# Designing a nanobody against an IS200-like transposase domain

The target is a bacterial transposase IS200-like domain-containing protein.

Target sequence: MARPLRIQHEGAFYHVTSRGNERKRIFFSKADYDRFKTYLEEAREKYAYRLHCYVLMPNHYHLLIETPGGNLSKVMHYINGSYTNYINRRKGRTGHLFQYPWGQPLT

Starting nanobody, numbered sequentially along the chain: QVQLVESGGGLVRTGGSLRLSCAASGSISSLYLFKWYRQAPGLQREWIATITFNNKIPYASSVEGRFTGSRENEETVYLYLNNLEPEDTAVYYCEVTDLVRDESYWGQGTQVTVSS

A model of the two together, with the target as the first chain:
Amino acid sequence: MARPLRIQHEGAFYHVTSRGNERKRIFFSKADYDRFKTYLEEAREKYAYRLHCYVLMPNHYHLLIETPGGNLSKVMHYINGSYTNYINRRKGRTGHLFQYPWGQPLT
Amino acid sequence: QVQLVESGGGLVRTGGSLRLSCAASGSISSLYLFKWYRQAPGLQREWIATITFNNKIPYASSVEGRFTGSRENEETVYLYLNNLEPEDTAVYYCEVTDLVRDESYWGQGTQVTVSS
Repeated sequence: MARPLRIQHEGAFYHVTSRGNERKRIFFSKADYDRFKTYLEEAREKYAYRLHCYVLMPNHYHLLIETPGGNLSKVMHYINGSYTNYINRRKGRTGHLFQYPWGQPLT
Repeated sequence: QVQLVESGGGLVRTGGSLRLSCAASGSISSLYLFKWYRQAPGLQREWIATITFNNKIPYASSVEGRFTGSRENEETVYLYLNNLEPEDTAVYYCEVTDLVRDESYWGQGTQVTVSS
């Protein structure tokens, strides 16, 4: 079995956006930003992506991200899922924090 | 309320070159991410390049090595089209995303026609 998609996707570049439902806040304190950055690093170790740039705003974020390809959906589910669980526990919430689907203007 | 103006399109022979430009104008500066797209007749709009904030500009494979993007300043970017082929005939669009406000805007496009 050949793995040409890994080679084709080594340089795959994406602009990803995620936003809170109804543009509600997703970051409420410095601790929340820091916890999100931890999940970025965990996802990087799991999925071997390269992060070129990020912008974190109170109600949305952007990533400029390069992945091996085929795994962007897994990366995003990890990051958004982990952070949603953290916020839900911290704030006594249930349900989805982020508007679905996350935006992928590139490709 | 960002307005985009693409320019530089035209008719050119196979092997020729063009420079497209995209200029954003608006009342408030922000952090802008520019992208180039094109749409050939009967096809879906195709991403071409993302004008990043460094020298590592990703390109679609169909144009890599022939097209070069660059940023002149925070509100103006270029796309250099070299060694053009008839398959490059399309309306070329830029998109800008205001990363601070999470808003995107499209230009009206500029026609590029490559003759044999």

All structures here are computer models, and every effect on binding is predicted from them rather than measured.

## Trial 1: K35Y/P58Q

The binder's Lys35, in CDR1, lies against target His15 and hydrogen-bonds to it, while Pro58 in CDR2 rests on target Phe13. As far as predicted binding goes, K35Y/P58Q is strongly detrimental. The variant cannot be placed reliably on the target. A rigid ring may be a poor substitute for lysine's flexible chain, and polar glutamine may suit Phe13 less well, but the two effects cannot be separated.

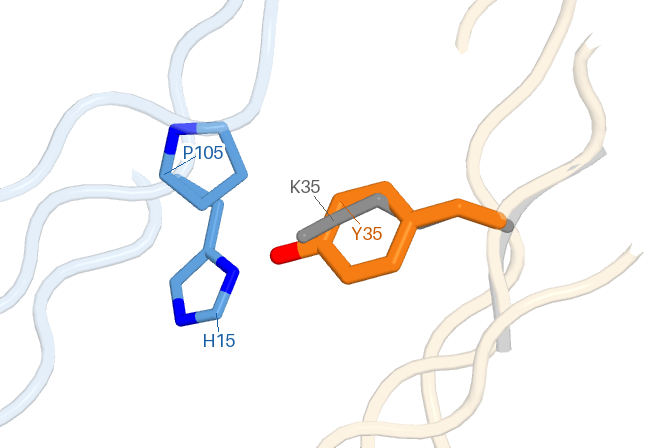
K35Y near target His15 and Pro105, with the variant laid onto the earlier design's pose (old side chain gray, new one orange, target residues blue). Throughout, dashed lines are the polar contacts of just the one model drawn; the text follows the consensus of the predictions, so the two can differ.

## Trial 2: P58I

Here binder Pro58, the neighbor of target Phe13, changes alone. With P58I, the predicted affinity for the target rises.

Ile58 keeps the Phe13 contact and also reaches target His52 and Leu64, so a larger hydrophobic side chain probably fills this patch better. Elsewhere, binder Leu31 and Phe53 meet target Val55, and binder Tyr37 hydrogen-bonds to the backbone of target Leu106. Binder Leu33 leaves Leu64, and binder Lys56 no longer sits near the like charge of target Arg50, which may also help. The P58I variant becomes the parent sequence.

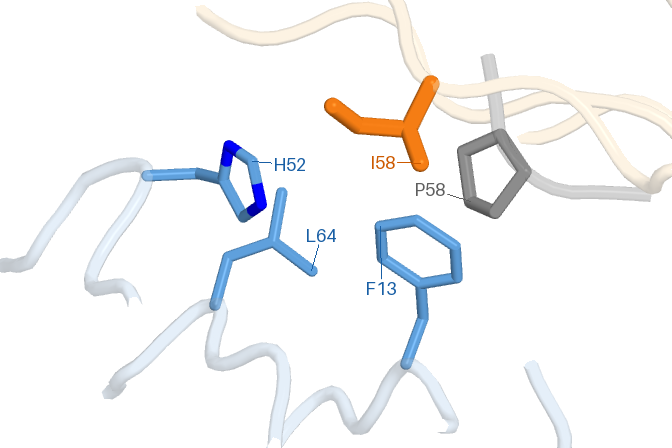
P58I with target Phe13, His52 and Leu64.

## Trial 3: D102S

In the binder's CDR3, Asp102 forms a salt bridge with target Arg19, leans on His60 and hydrogen-bonds to His62. D102S gives a much worse binder in the prediction.

Ser102 still touches all of these, but its link to Arg19 is now an ordinary hydrogen bond. New contacts from binder Leu33 to target Leu64 and binder Arg45 to target Leu106 do not make up the loss. The negative charge is probably what matters, and Asp102 stays.

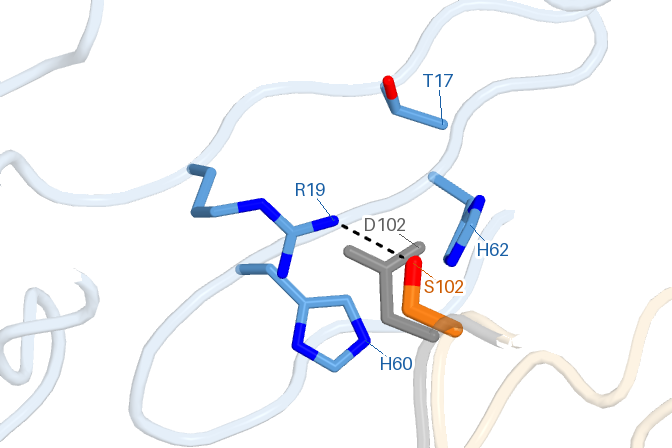
D102S with target Thr17, Arg19, His60 and His62.

## Trial 4: F53R/T97S

Binder Phe53 in CDR2 covers target Cys53 and Val55, and Thr97 in CDR3 touches target His15. Checked in silico, F53R/T97S looks like a major downgrade, and no dependable binding arrangement emerges. Arginine would bring a charge to a nonpolar patch, while serine lacks threonine's methyl group. Either could be responsible, and neither is kept.

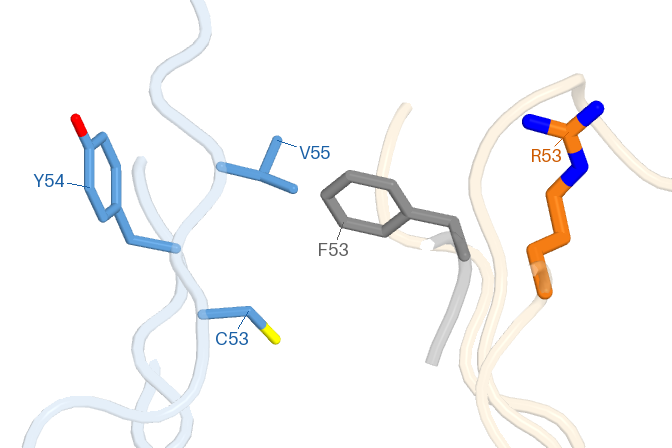
F53R with target Cys53, Tyr54 and Val55.

## Trial 5: L99F/D102Q

Leu99, in the binder's CDR3, nestles against target Val55 and His62, and its backbone hydrogen-bonds to His60. Asp102 supplies the salt bridge to target Arg19. After L99F/D102Q, the binder is expected to lose affinity relative to the parent sequence.

The binder shifts on the target. Phe99 spreads over His15, Cys53 to Val55 and His62 to Leu64, and its backbone now bonds to His15. Gln102 lies by target His15 and Pro105, without the salt bridge, while binder Leu33 and Lys35 both lose His15. The new contacts seem not to repay those given up, though the blame cannot be assigned to one edit.

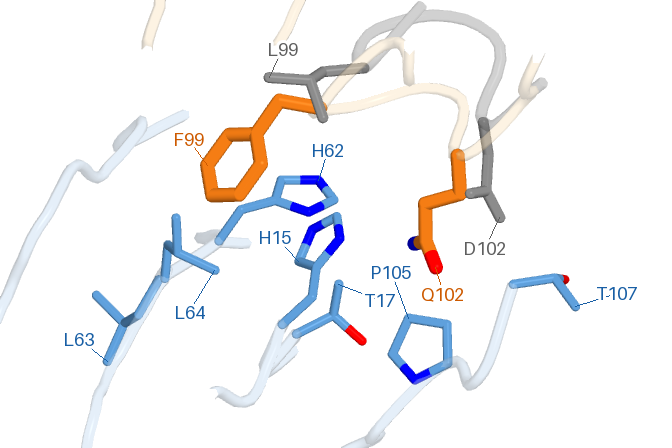
L99F/D102Q with target His15, Thr17, His62, Leu63, Leu64, Pro105 and Thr107, the old binder laid onto the new pose.

## Trial 6: T97L

Binder Thr97, which sits against target His15, now changes alone. T97L appears to compromise predicted binding severely, leaving the model unsure where the binder sits. Binder Leu33 and Lys35 also gather at His15, so there may be no room for a longer side chain. Threonine remains.

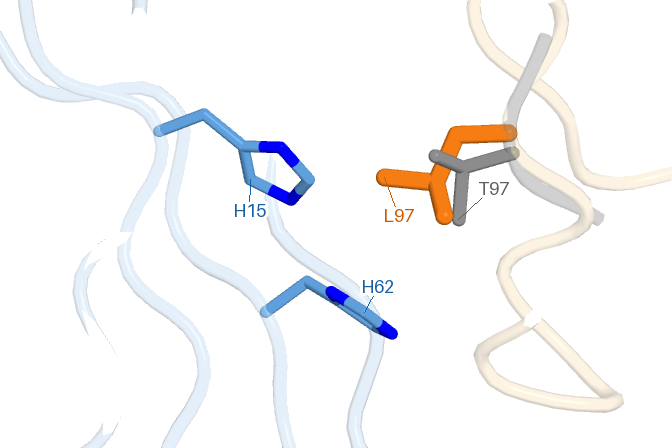
T97L with target His15 and His62.

## Trial 7: N54F/K56N

In CDR2, binder Asn54 only grazes target His52 and Cys53, whereas Lys56 lies along His52 and hydrogen-bonds to it. For predicted binding, N54F/K56N is highly detrimental. No trustworthy complex results. The shorter asparagine may fail to reach His52, or phenylalanine may crowd the edge of the interface; the paired change leaves this open.

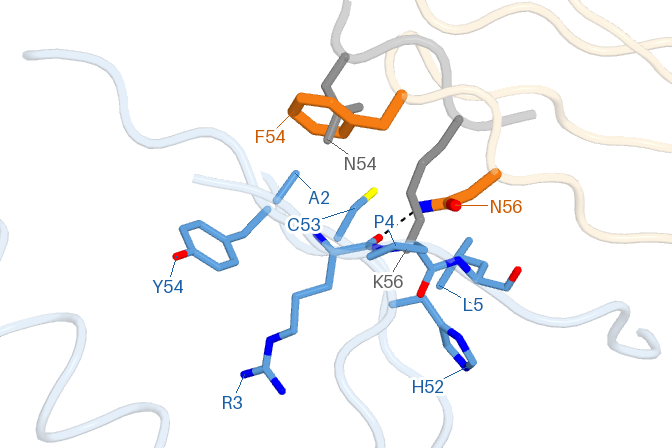
N54F/K56N with target Ala2, Arg3, Pro4, Leu5, His52, Cys53 and Tyr54.

## Trial 8: N54D

This edit puts a negative charge on binder Asn54, at the fringe of target His52 and Cys53. With N54D, the computed affinity stays about where it was.

Asp54 makes no lasting contact with the target, although binder Lys56 gains a hydrogen bond to the His52 backbone. A small polar residue here probably contributes little, charged or not. The parent sequence keeps Asn54.

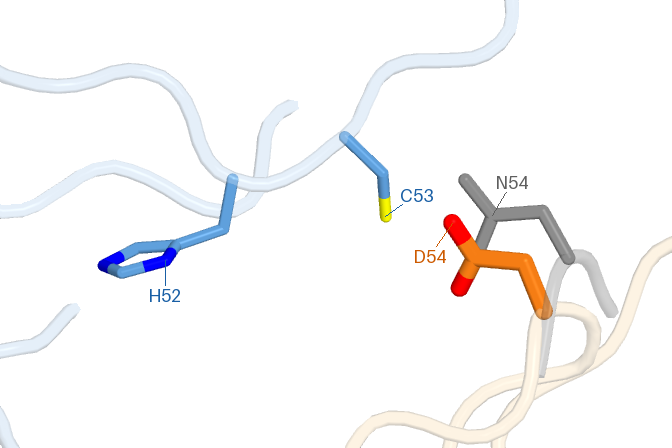
N54D with target His52 and Cys53.

## Trial 9: T52P

The binder's Thr52, in CDR2, rests against target Cys53. T52P brings no real change in predicted binding.

Pro52 holds on to Cys53 and adds target Leu64, which binder Thr50 now touches too. The position seems to tolerate a compact ring and to have little need of threonine's hydroxyl. The extra contacts bring no clear benefit, so the edit is not carried forward.

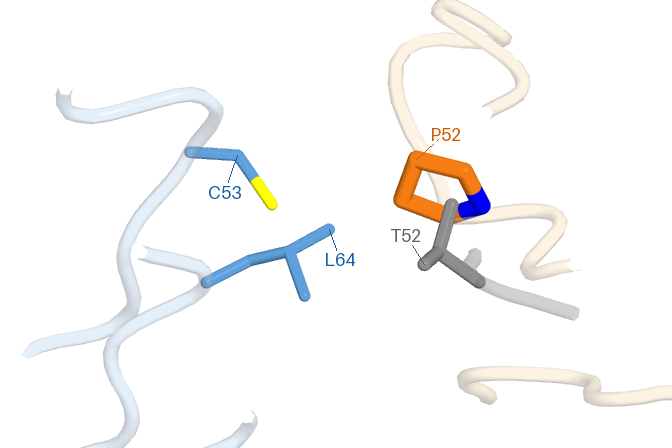
T52P with target Cys53 and Leu64.

## Trial 10: L99W

Binder Leu99, which touches target Val55 and His62 and bonds through its backbone to His60, takes on the largest aromatic side chain. Tested in silico, L99W looks like a downgrade.

Trp99 covers the same broad surface as Phe99 did and hydrogen-bonds to target His15, but the bond to His60 is gone. Binder Leu33 also loses His15, Tyr37 its bond to target Leu106, and Trp47 its contact with target Thr107. The bulky ring probably makes its contacts at the expense of the surrounding interface.

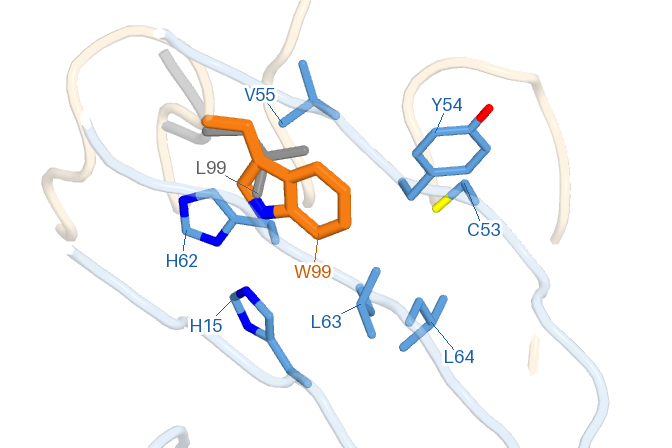
L99W with target His15, Cys53, Tyr54, Val55, His62, Leu63 and Leu64.

## Trial 11: L99V

The same binder leucine, beside target Val55 and His62, is now shortened. After L99V, the binder is predicted to show a large loss in affinity relative to the parent sequence, and its placement becomes uncertain.

Valine branches close to the backbone and may fall short of the surface leucine reaches. Since larger residues also fare worse, the site seems to select for size and shape as well as hydrophobicity.

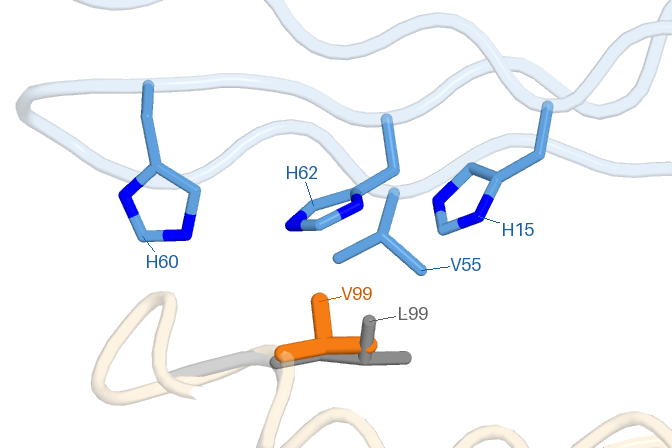
L99V with target His15, Val55, His60 and His62.

## Trial 12: L31I/L99Y

Binder Leu31 in CDR1 and Leu99 in CDR3 both touch target Val55, with Leu99 also meeting His60 and His62. In the modelling, L31I/L99Y appears to weaken binding greatly, and no convincing docked arrangement is found. Trouble with tyrosine would fit the other aromatic variants at position 99, but the changed branching at position 31 could also contribute. Both leucines stay.

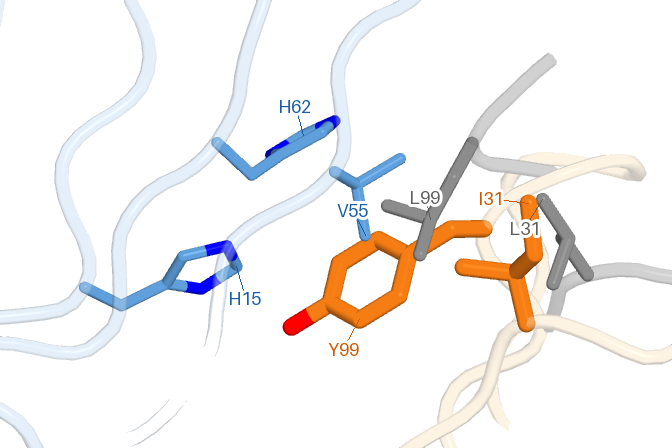
L31I/L99Y with target His15, Val55 and His62.

## Trial 13: F53M

Binder Phe53, lying over target Cys53 and Val55, is exchanged for a flexible nonpolar residue. Where predicted binding is concerned, F53M is detrimental.

Met53 does not stay in touch with the target. Binder Trp47 picks up target Leu106, but Tyr37 loses its hydrogen bond to that residue's backbone. A flat, rigid ring probably covers this patch better than a flexible chain, which would also fit the earlier variant containing arginine.

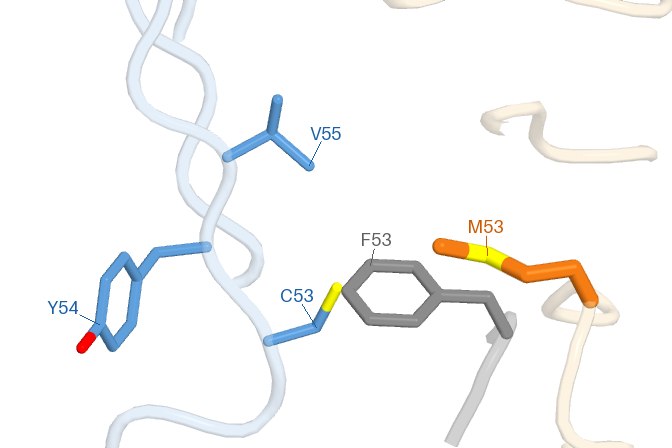
F53M with target Cys53, Tyr54 and Val55.

## Trial 14: V100Y/D102Y

In the binder's CDR3, Val100 touches target Met57, and Asp102 engages target Arg19, His60 and His62. With V100Y/D102Y, the predicted affinity falls sharply. The model offers no credible position for the binder. Losing the negative charge is a likely factor, as in the other variants at position 102, though two large rings might also crowd the loop.

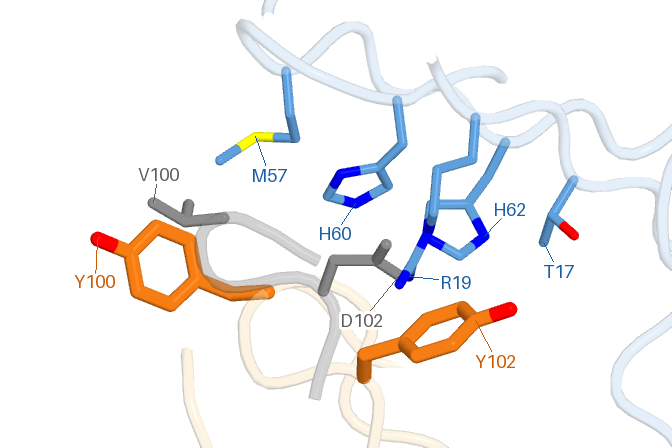
V100Y/D102Y with target Thr17, Arg19, Met57, His60 and His62.

## Trial 15: F34Y/S104D

Neither binder Phe34 in CDR1 nor Ser104 in CDR3 makes a persistent contact with the target. F34Y/S104D yields a much better binder in the prediction.

Tyr34 and Asp104 do not engage the target either. Elsewhere, binder Trp47 gains target Leu106, and Lys56 hydrogen-bonds to the backbone of target His52. Each of these contacts has already appeared in a variant that did not improve, so they do not explain the gain. An effect on the binder's own loop shape is possible, and neither edit can be credited alone. Both enter the parent sequence.

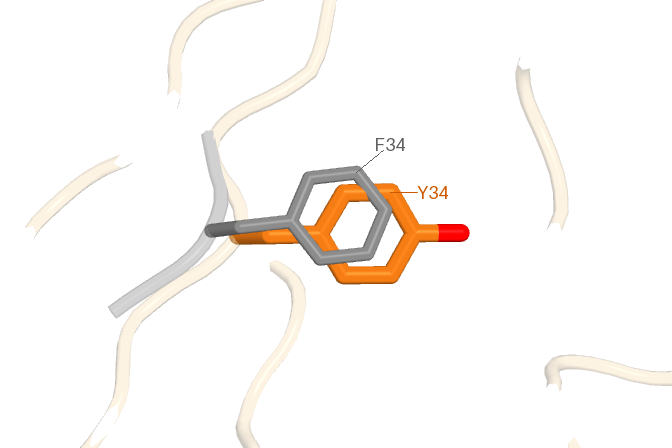
F34Y, with no target residue close enough to be drawn.

## Trial 16: L33H

Binder Leu33, in CDR1, presses against target His15. Checked in silico, L33H looks like a large step down from the new parent sequence.

His33 only brushes target His15 and Cys53, and binder Asp102 loses its hydrogen bond to target His62. The flat, polar ring probably fits less snugly than leucine, and the disturbance seems to reach CDR3. Leu33 stays.

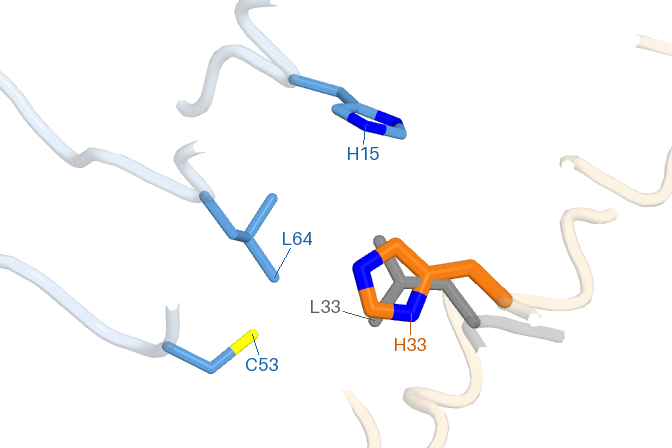
L33H with target His15, Cys53 and Leu64.

## The final design and what the target wants

The best design overall carries F34Y/P58I/S104D. It is predicted to bind far better than the starting nanobody, with moderate confidence in the modelled interface.

Final sequence: QVQLVESGGGLVRTGGSLRLSCAASGSISSLYLYKWYRQAPGLQREWIATITFNNKIIYASSVEGRFTGSRENEETVYLYLNNLEPEDTAVYYCEVTDLVRDEDYWGQGTQVTVSS

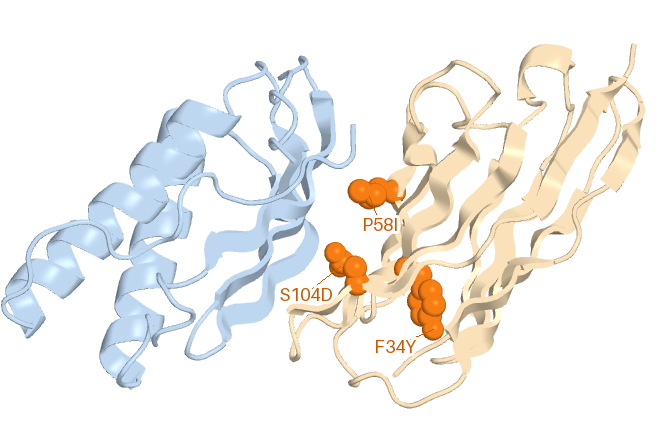
The whole final complex, with the target pale blue, the binder pale orange and the side chains that differ from the start as orange spheres.

The predictions favor closely fitted hydrophobic side chains across the target's strands. Binder position 58 does better with isoleucine against target Phe13 and Leu64, position 53 with phenylalanine over Cys53 and Val55, and position 99 with leucine at Val55 and His62, its backbone bonding to His60 and His62. At target His15, they favor leucine at binder position 33 and a compact threonine at 97. The clearest polar preference is aspartate at binder position 102, paired with target Arg19.

Binder Lys35 and Lys56 hydrogen-bond to target His15 and His52 respectively, while binder Leu31, Val100 and framework Trp47 add nonpolar contacts. These are sensible to retain, though none is tested alone. Tyr34 and Asp104 are favored as a pair despite lying outside the contacts, and binder positions 52 and 54 tolerate the modest changes tried.

The predictions argue against removing the charge at binder position 102, enlarging or shortening Leu99, lengthening Thr97, giving up the ring at 53 or placing histidine at 33. Added contacts are a poor bargain when they displace those that already fit.